Target, a thioesterase from Pseudomonadota: MSLYPFKKYSATVPTQWVDFNGHMNTKYYGLVIYDAHIDFTEHLDLGERYRYANNCSKALVESHCIFERELCEGDEIEVVSWLLYVDEKRIHTFHEIYCTNKGYRAAAGEHLDLHIDLATRRVSPFPSEVLERLKVIEQQFCQLPKPVKVGSTIKIPSIT

Starting minibinder, 63 residues: MKSYLIFIVYRANGMKNMRQRHVLAENEEELEELMDEYLEEFLKLFGDLVDDDGYIEHIAAEL

In silico complex, binder last:
């Protein structure tokens, strides 16, 4: 059984997210993806429990999302999440919003997070056992067909 | 010190795009400075990609 790609977030698009034209406002696509990003962060055991235990956090430093198709009130959506890359200080993830009742992808985006020491407020390496665990997960994703991306959207800087 | 998501929404190649960043700010003045810096950086790096009739909107949401 494969646990990946990761799926947890689902919702029915409520009236409050829809503009006067009957389409989901761009802001709510971003907030949906962010909520799913938090769900995935918790799955990776890098959420609140990790922060409290280690005085470290994973912080979103950049993302780029493309909106491919409109969503309307009552549409059923699900977010699919991927771990694309992890190293000593960085996590690169990808999230897709699917409209499950209509059978299409509505939006997708790449996200770059850095590991931060909360005492110094500086980028810091993952503890070695955490990095080893994350690399096992990364390898599980490497066995899957890659998601369709629209262009190259985030440059990952060299880490020294 | 509070956490925010700051967003830039724009159109490129006929498609809506959004970039976002997580920032920490002490107050509204510092938040506005961070938002202005993000927009300036975005325009410098990606401004040529924005469609001629594309728009740029930047907003913040407190976490």
């Amino acid at each position: 059984m494969s646990l990946y790609p990761f799926k947890k977030y689902s919702a029915t698009v409520p009236t409050q997210w829809v503009d006067f034209n009957g389409h989901m406002n761009t802001k709510y696509y971003g907030l949906v993806i962010y909520d799913a990003h938090i769900d995935f962060t918790e799955h990776l055991d890098l959420g609140e429990r990790y922060r409290y235990a280690n005085n470290c956090s994973k912080a979103l430093v950049e993302s780029h999302c493309i909106f491919e198709r409109e969503l309307c009130e009552g549409d059923e959506i699900e977010v699919v999440s991927w771990l694309l890359y992890v190293d000593e200080k960085r996590i690169h993830t990808f999230h897709e919003i699917y409209c499950t009742n209509k059978g299409y992808r509505a939006a997708a985006g790449e996200h770059l997070d850095l590991h931060i020491d909360l005492a110094t407020r500086r980028v810091s390496p993952f503890p070695s056992e955490v990095l080893e665990r994350l690399k096992v997960i990364e390898q599980q994703f490497c066995q899957l067909p890659k998601p369709v991306k629209v262009g190259s959207t985030i440059k990952i800087p060299s880490i020294t | 010190m509070k956490s925010y998501l700051i967003f830039i929404v724009y159109r490129a190649n006929g498609m809506k795009n959004m970039r976002q960043r997580h920032v920490l700010a002490e107050n509204e003045e510092e938040l506005e400075e961070l938002m202005d810096e993000y927009l300036e950086e975005f325009l410098k790096l990606f401004g040529d990609l924005v469609d001629d009739d594309g728009y740029i909107e930047h907003i913040a949401a407190e976490l």

The site on the target comprised a strand running from L60 to F67 and a neighbouring helical surface carrying T26, K27, G30, L31, I33 and Y34. The binder's second strand paired with the target strand through backbone hydrogen bonds, while its first and third strands and its C-terminus reached the helical surface. All structures and binding outcomes here came from a structure prediction model, and none was measured. Each design was built on and compared with the parent, meaning the best design up to that point.

With L5N, in the binder's first strand, predicted binding was reduced. L5 had rested against target Y34, whereas asparagine made no lasting contact. Binder Y10 also lost its hydrogen bond to target H64, and binder R21 and Y38 lost their links to target E62. A small polar amide was probably a poor substitute for leucine beside an aromatic ring.

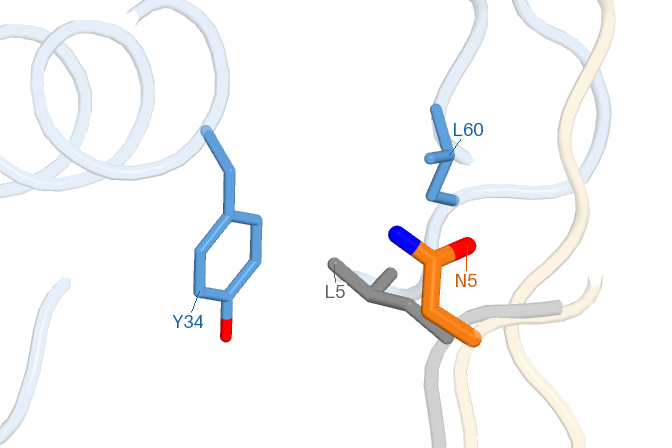
L5N beside target Y34 and L60, with the old side chain in gray, the new one in orange and target residues in blue. The close-ups each come from a single predicted structure, whose polar contacts are dashed; some don't hold up in repeat predictions, and the text doesn't count them.

K16W, in the second strand, left predicted binding essentially unchanged, and the parent was retained. Tryptophan gave up the lysine's hydrogen bond to target T26 but kept both the backbone pairing and the packing with target F67. Those shared contacts may have mattered more than the charge of the side chain.

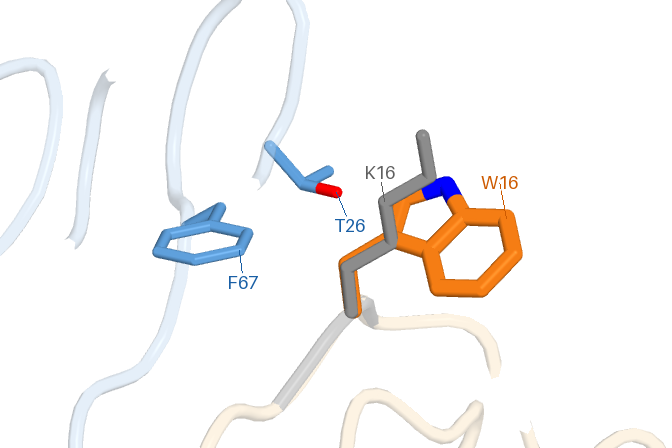
K16W with target T26 and F67.

The neighbouring mutation M15G was predicted to be harmless, though it offered no gain. Methionine had lain against target I66 and E68, and glycine kept neither contact. This side chain, at the end of the paired strands, apparently contributed little.

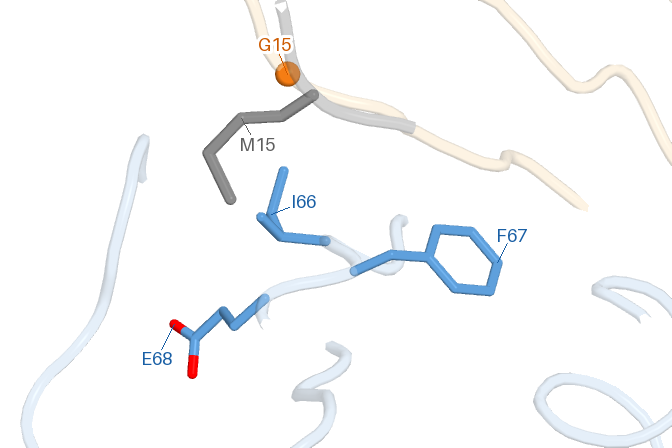
M15G near target I66, F67 and E68.

Y10L, in the first strand, was predicted to weaken binding. The tyrosine had formed a hydrogen bond with target H64, which a leucine side chain cannot do. However, the mutant could not be placed on the target with confidence, so the cause remained uncertain.

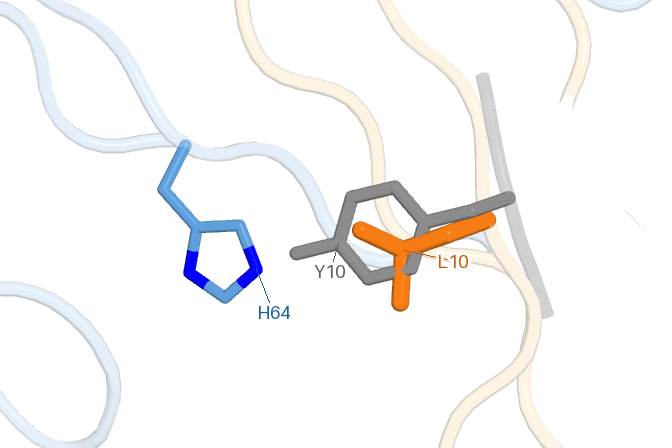
Y10L and target H64.

Predicted affinity fell with R21E, in the second strand. Arginine had formed a salt bridge with target E62, leaned on target V61 and hydrogen-bonded to its backbone. Glutamate did none of this. A shorter, negative side chain seemed ill suited to a position beside an acidic target residue.

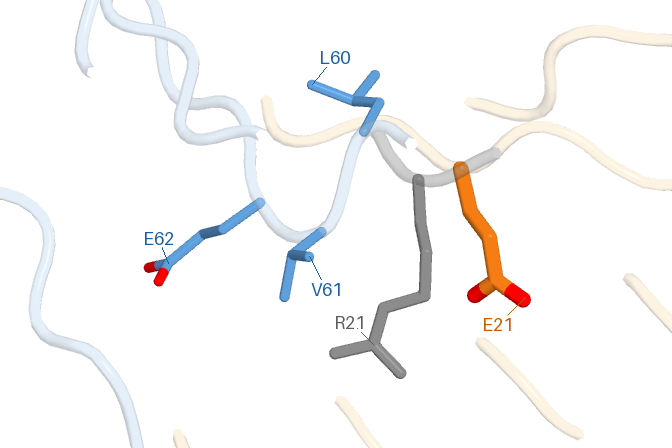
R21E alongside target L60, V61 and E62.

H22Q, one position further along, made no appreciable difference to predicted binding. Glutamine preserved the histidine's backbone hydrogen bond and packing with target L60, suggesting that the ring was dispensable. The bond from binder Y10 to target H64 disappeared here without penalty, so its loss alone was unlikely to explain the Y10L result.

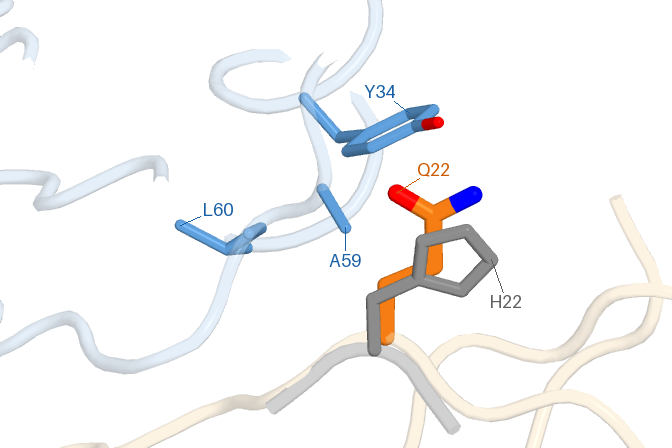
H22Q with target Y34, A59 and L60.

A design combining H22R with the C-terminal mutation L63G was predicted to impair binding. R22 formed a hydrogen bond to target Y34 but no longer paired with or touched target L60, and glycine removed the leucine's contact with target Y34. Either looser strand pairing or lost hydrophobic cover could have been responsible, and the design did not separate them.

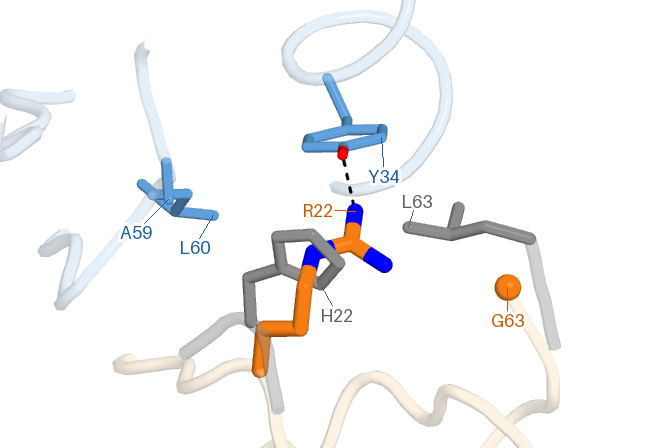
H22R and L63G around target Y34, A59 and L60.

Predicted binding held steady with F7S, in the first strand. Phenylalanine had only grazed target L31, so serine, which made no persistent contact, had little to lose. The salt bridge from binder R21 to target E62 also dropped out, a hint that R21E had cost more than that bridge alone.

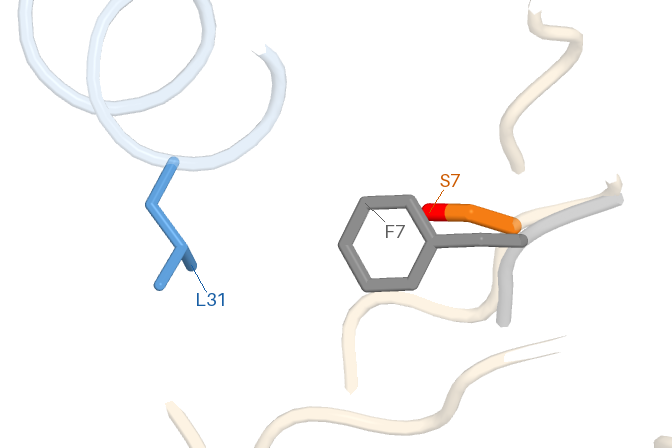
F7S next to target L31.

When R21F and L63F were introduced together, predicted affinity fell sharply. The model found no reliable arrangement for the complex, leaving no new contacts to examine. Phenylalanine could not have supplied the arginine's polar bonds to target V61 and E62, which fitted the R21E result, but a bulkier terminal residue near target Y34 might also have contributed.

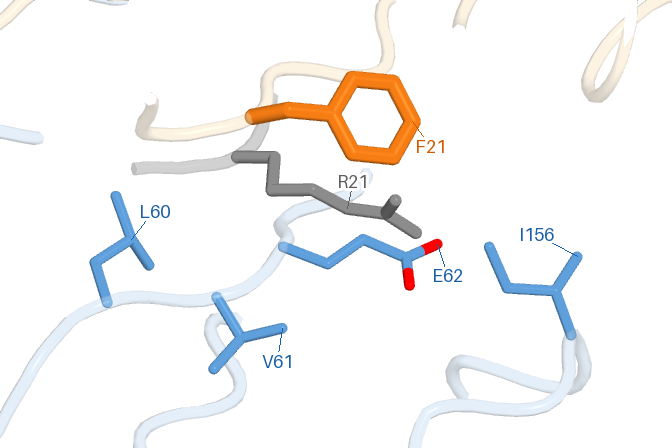
R21F with target L60, V61, E62 and I156.

F7Y left predicted binding about where it was. Where phenylalanine had brushed target L31, tyrosine lay against target K27 and G30 and hydrogen-bonded to the K27 backbone. The added contacts brought no evident benefit, and the starting sequence remained the parent.

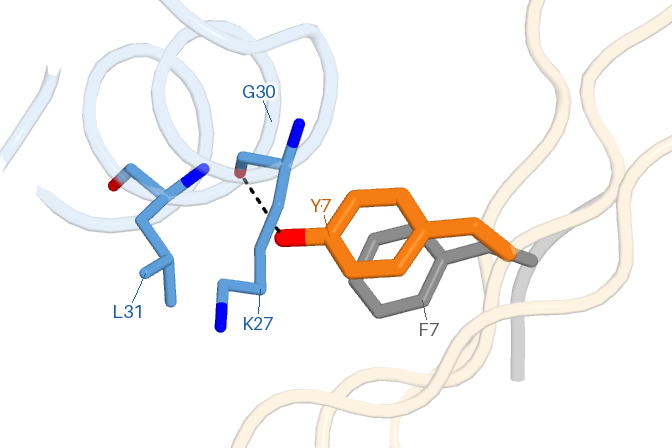
F7Y beside target K27, G30 and L31.

Q20M, in the second strand, was predicted to strengthen binding. Glutamine had engaged target S63 through its backbone. Methionine kept those hydrogen bonds and also settled its side chain among target G30, I33, L60 and S63. A flexible, nonpolar chain appeared to suit this largely hydrophobic recess between the target's helix and strand better than an amide did. This design became the parent.

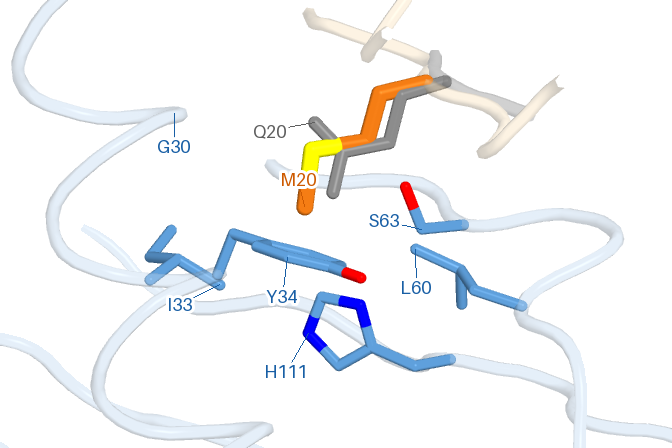
Q20M among target G30, I33, Y34, L60, S63 and H111.

On that background, L5F reduced predicted binding. The ring kept the leucine's contact with target Y34 and extended to target L31 and L60. At the same time, binder M20 lost touch with target I33 and L60, and binder M18 with target G30. The larger residue may have gained its contacts at the expense of more useful packing nearby.

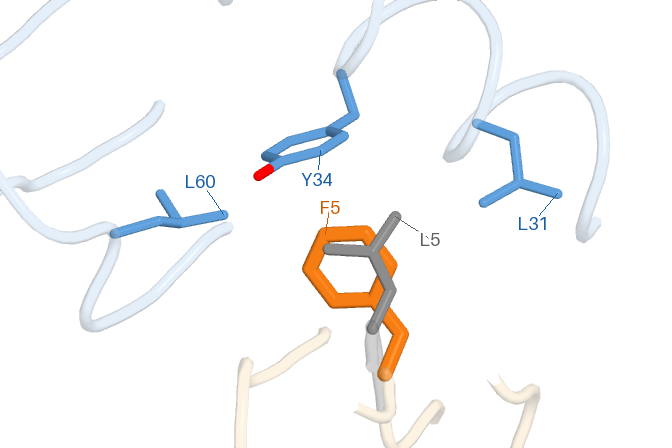
L5F with target L31, Y34 and L60.

M20I, paired with A61G in the third strand, was predicted to be very harmful. Isoleucine retained the backbone bonds to target S63 and still touched target G30 and L60, but lost the methionine's packing against I33 and S63. Glycine removed the alanine's light contact with target K27 and L31. A shorter, branched residue may have filled the recess poorly, and glycine may have loosened its strand, but neither mutation was tested alone.

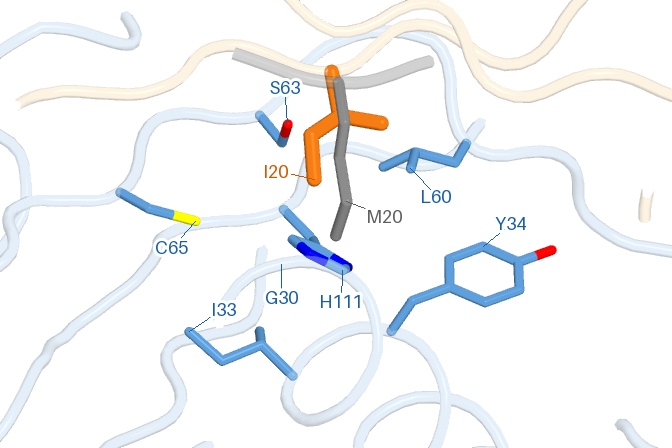
M20I surrounded by target residues including G30, I33, L60 and S63.

Predicted affinity rose with E28D and L63V together. Binder position 28, in the first helix, had no stable contact with the target before or after, and the terminal valine met target Y34 as leucine had. Elsewhere, binder H22 gained contact with target Y34 and binder N17 with target I66, while binder R19 lost its salt bridge to target E62. The smaller valine might have let its neighbours sit closer, although the gain could not be assigned to either mutation. Both joined Q20M in the new parent.

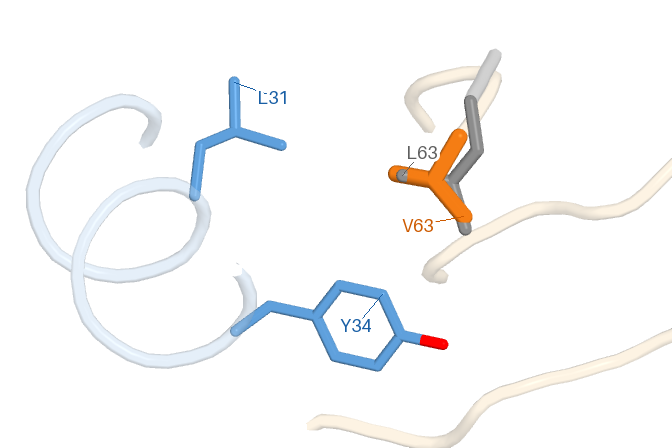
L63V near target L31 and Y34.

The combination of R19E and M20L greatly reduced predicted binding. E19 kept the arginine's hydrogen bond and packing with target H64 but brought a negative charge close to target E62. L20 touched target L60 and S63 without reaching G30 and I33 as methionine had. Further along the strand, binder R21 and H22 lost their hydrogen bonds to the target backbone. Charge repulsion and a less well filled recess were both plausible causes.

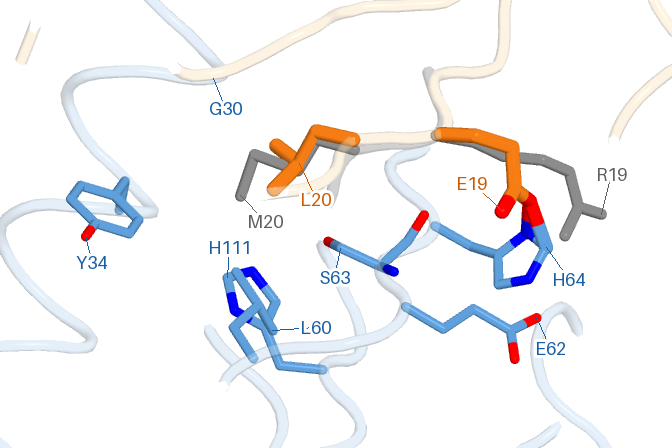
R19E and M20L with target residues including G30, L60, E62, S63 and H64.

E26R, in a binder loop, was predicted to be neutral and was not kept. Neither residue held a contact with the target, which probably explained why reversing the charge mattered so little. Binder R19 regained its salt bridge to target E62 with no clear benefit.

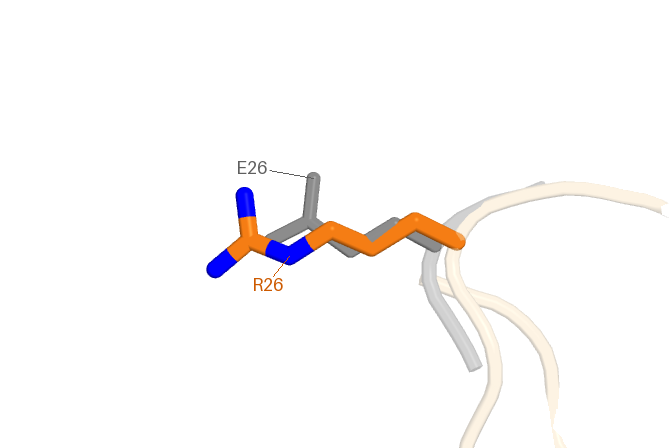
E26R, with no target residue near enough to be drawn.

F7M was predicted to improve binding and was carried forward. In this parent, phenylalanine had lain against target G30 and L31, whereas methionine reached target K27. Binder L5 now touched target L31, binder M18 touched target T26, and the bridge from binder R19 to target E62 returned, although M18 and M20 lost packing with target C65 and L60, respectively. Since serine and tyrosine had been neutral in an earlier parent, and tyrosine had also reached K27, the benefit may have come from a flexible side chain letting its neighbours repack.

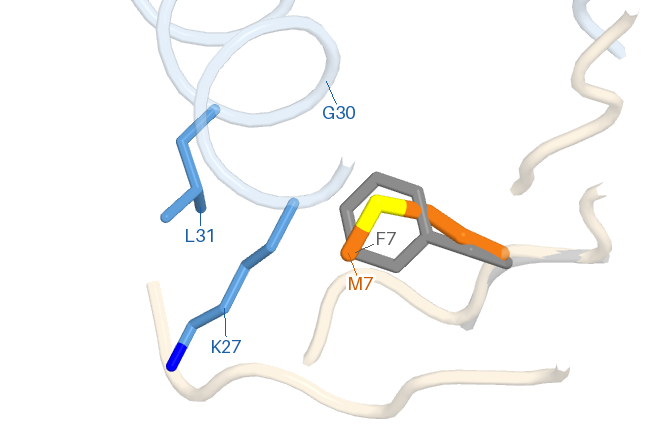
F7M against target K27, G30 and L31.

With N17Y, in the second strand, predicted binding was effectively unchanged, and the parent stayed. Tyrosine exchanged the asparagine's hydrogen bond to target H64 for packing against H64 and I66, and binder R19 also lost its hydrogen bond to H64. The added surface contact may have roughly offset the lost polar bonds.

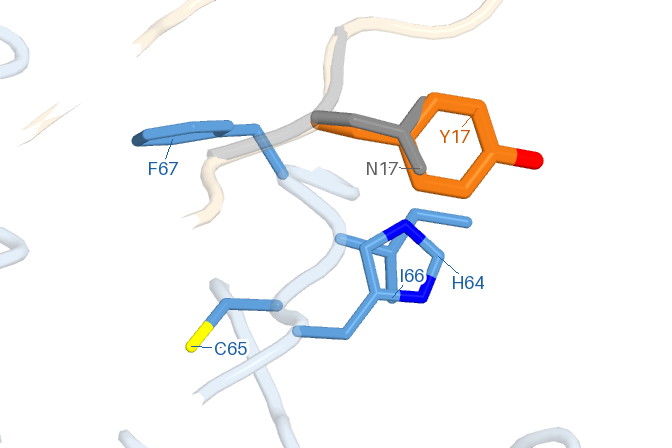
N17Y beside target H64, C65, I66 and F67.

The best design overall carried F7M, Q20M, E28D and L63V. Its predicted binding was greatly improved over the start, and its interface was modelled with confidence.

Final sequence: MKSYLIMIVYRANGMKNMRMRHVLAENDEELEELMDEYLEEFLKLFGDLVDDDGYIEHIAAEV

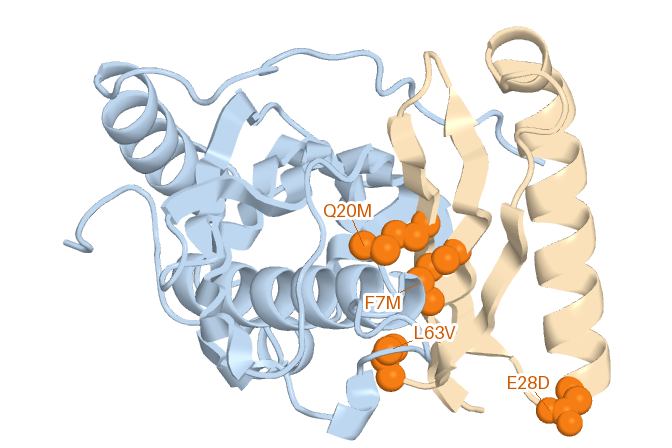
The whole final complex, with the target in pale blue, the binder in pale orange and the side chains that differ from the start as orange spheres.

Taken together, the predictions favored a binder that paired a strand with the target's, using the backbones of binder positions 16, 18, 20 and 22 to meet target F67, C65, S63 and L60. The clearest side-chain preference on that strand was for methionine at position 20, reaching toward target G30 and I33. Designs with isoleucine or leucine there fared much worse, although each carried another mutation. Near target E62, the predictions favored arginine at binder position 21 and, less certainly, at 19, and designs with glutamate at either position lost predicted affinity.

Against the target's helical surface, the predictions favored nonpolar side chains of moderate size: leucine at binder position 5 for target L31 and Y34, methionine at 7 for target K27 and, tentatively, valine at 63 for target Y34. Binder positions 15, 16, 17 and 26 tolerated the substitutions tried, and 22 accepted glutamine with its backbone pairing intact. The modelled results argued against acidic residues beside target E62, a small polar or bulky aromatic residue at binder position 5, and changes that disturbed the strand pairing or drew binder position 20 away from target I33.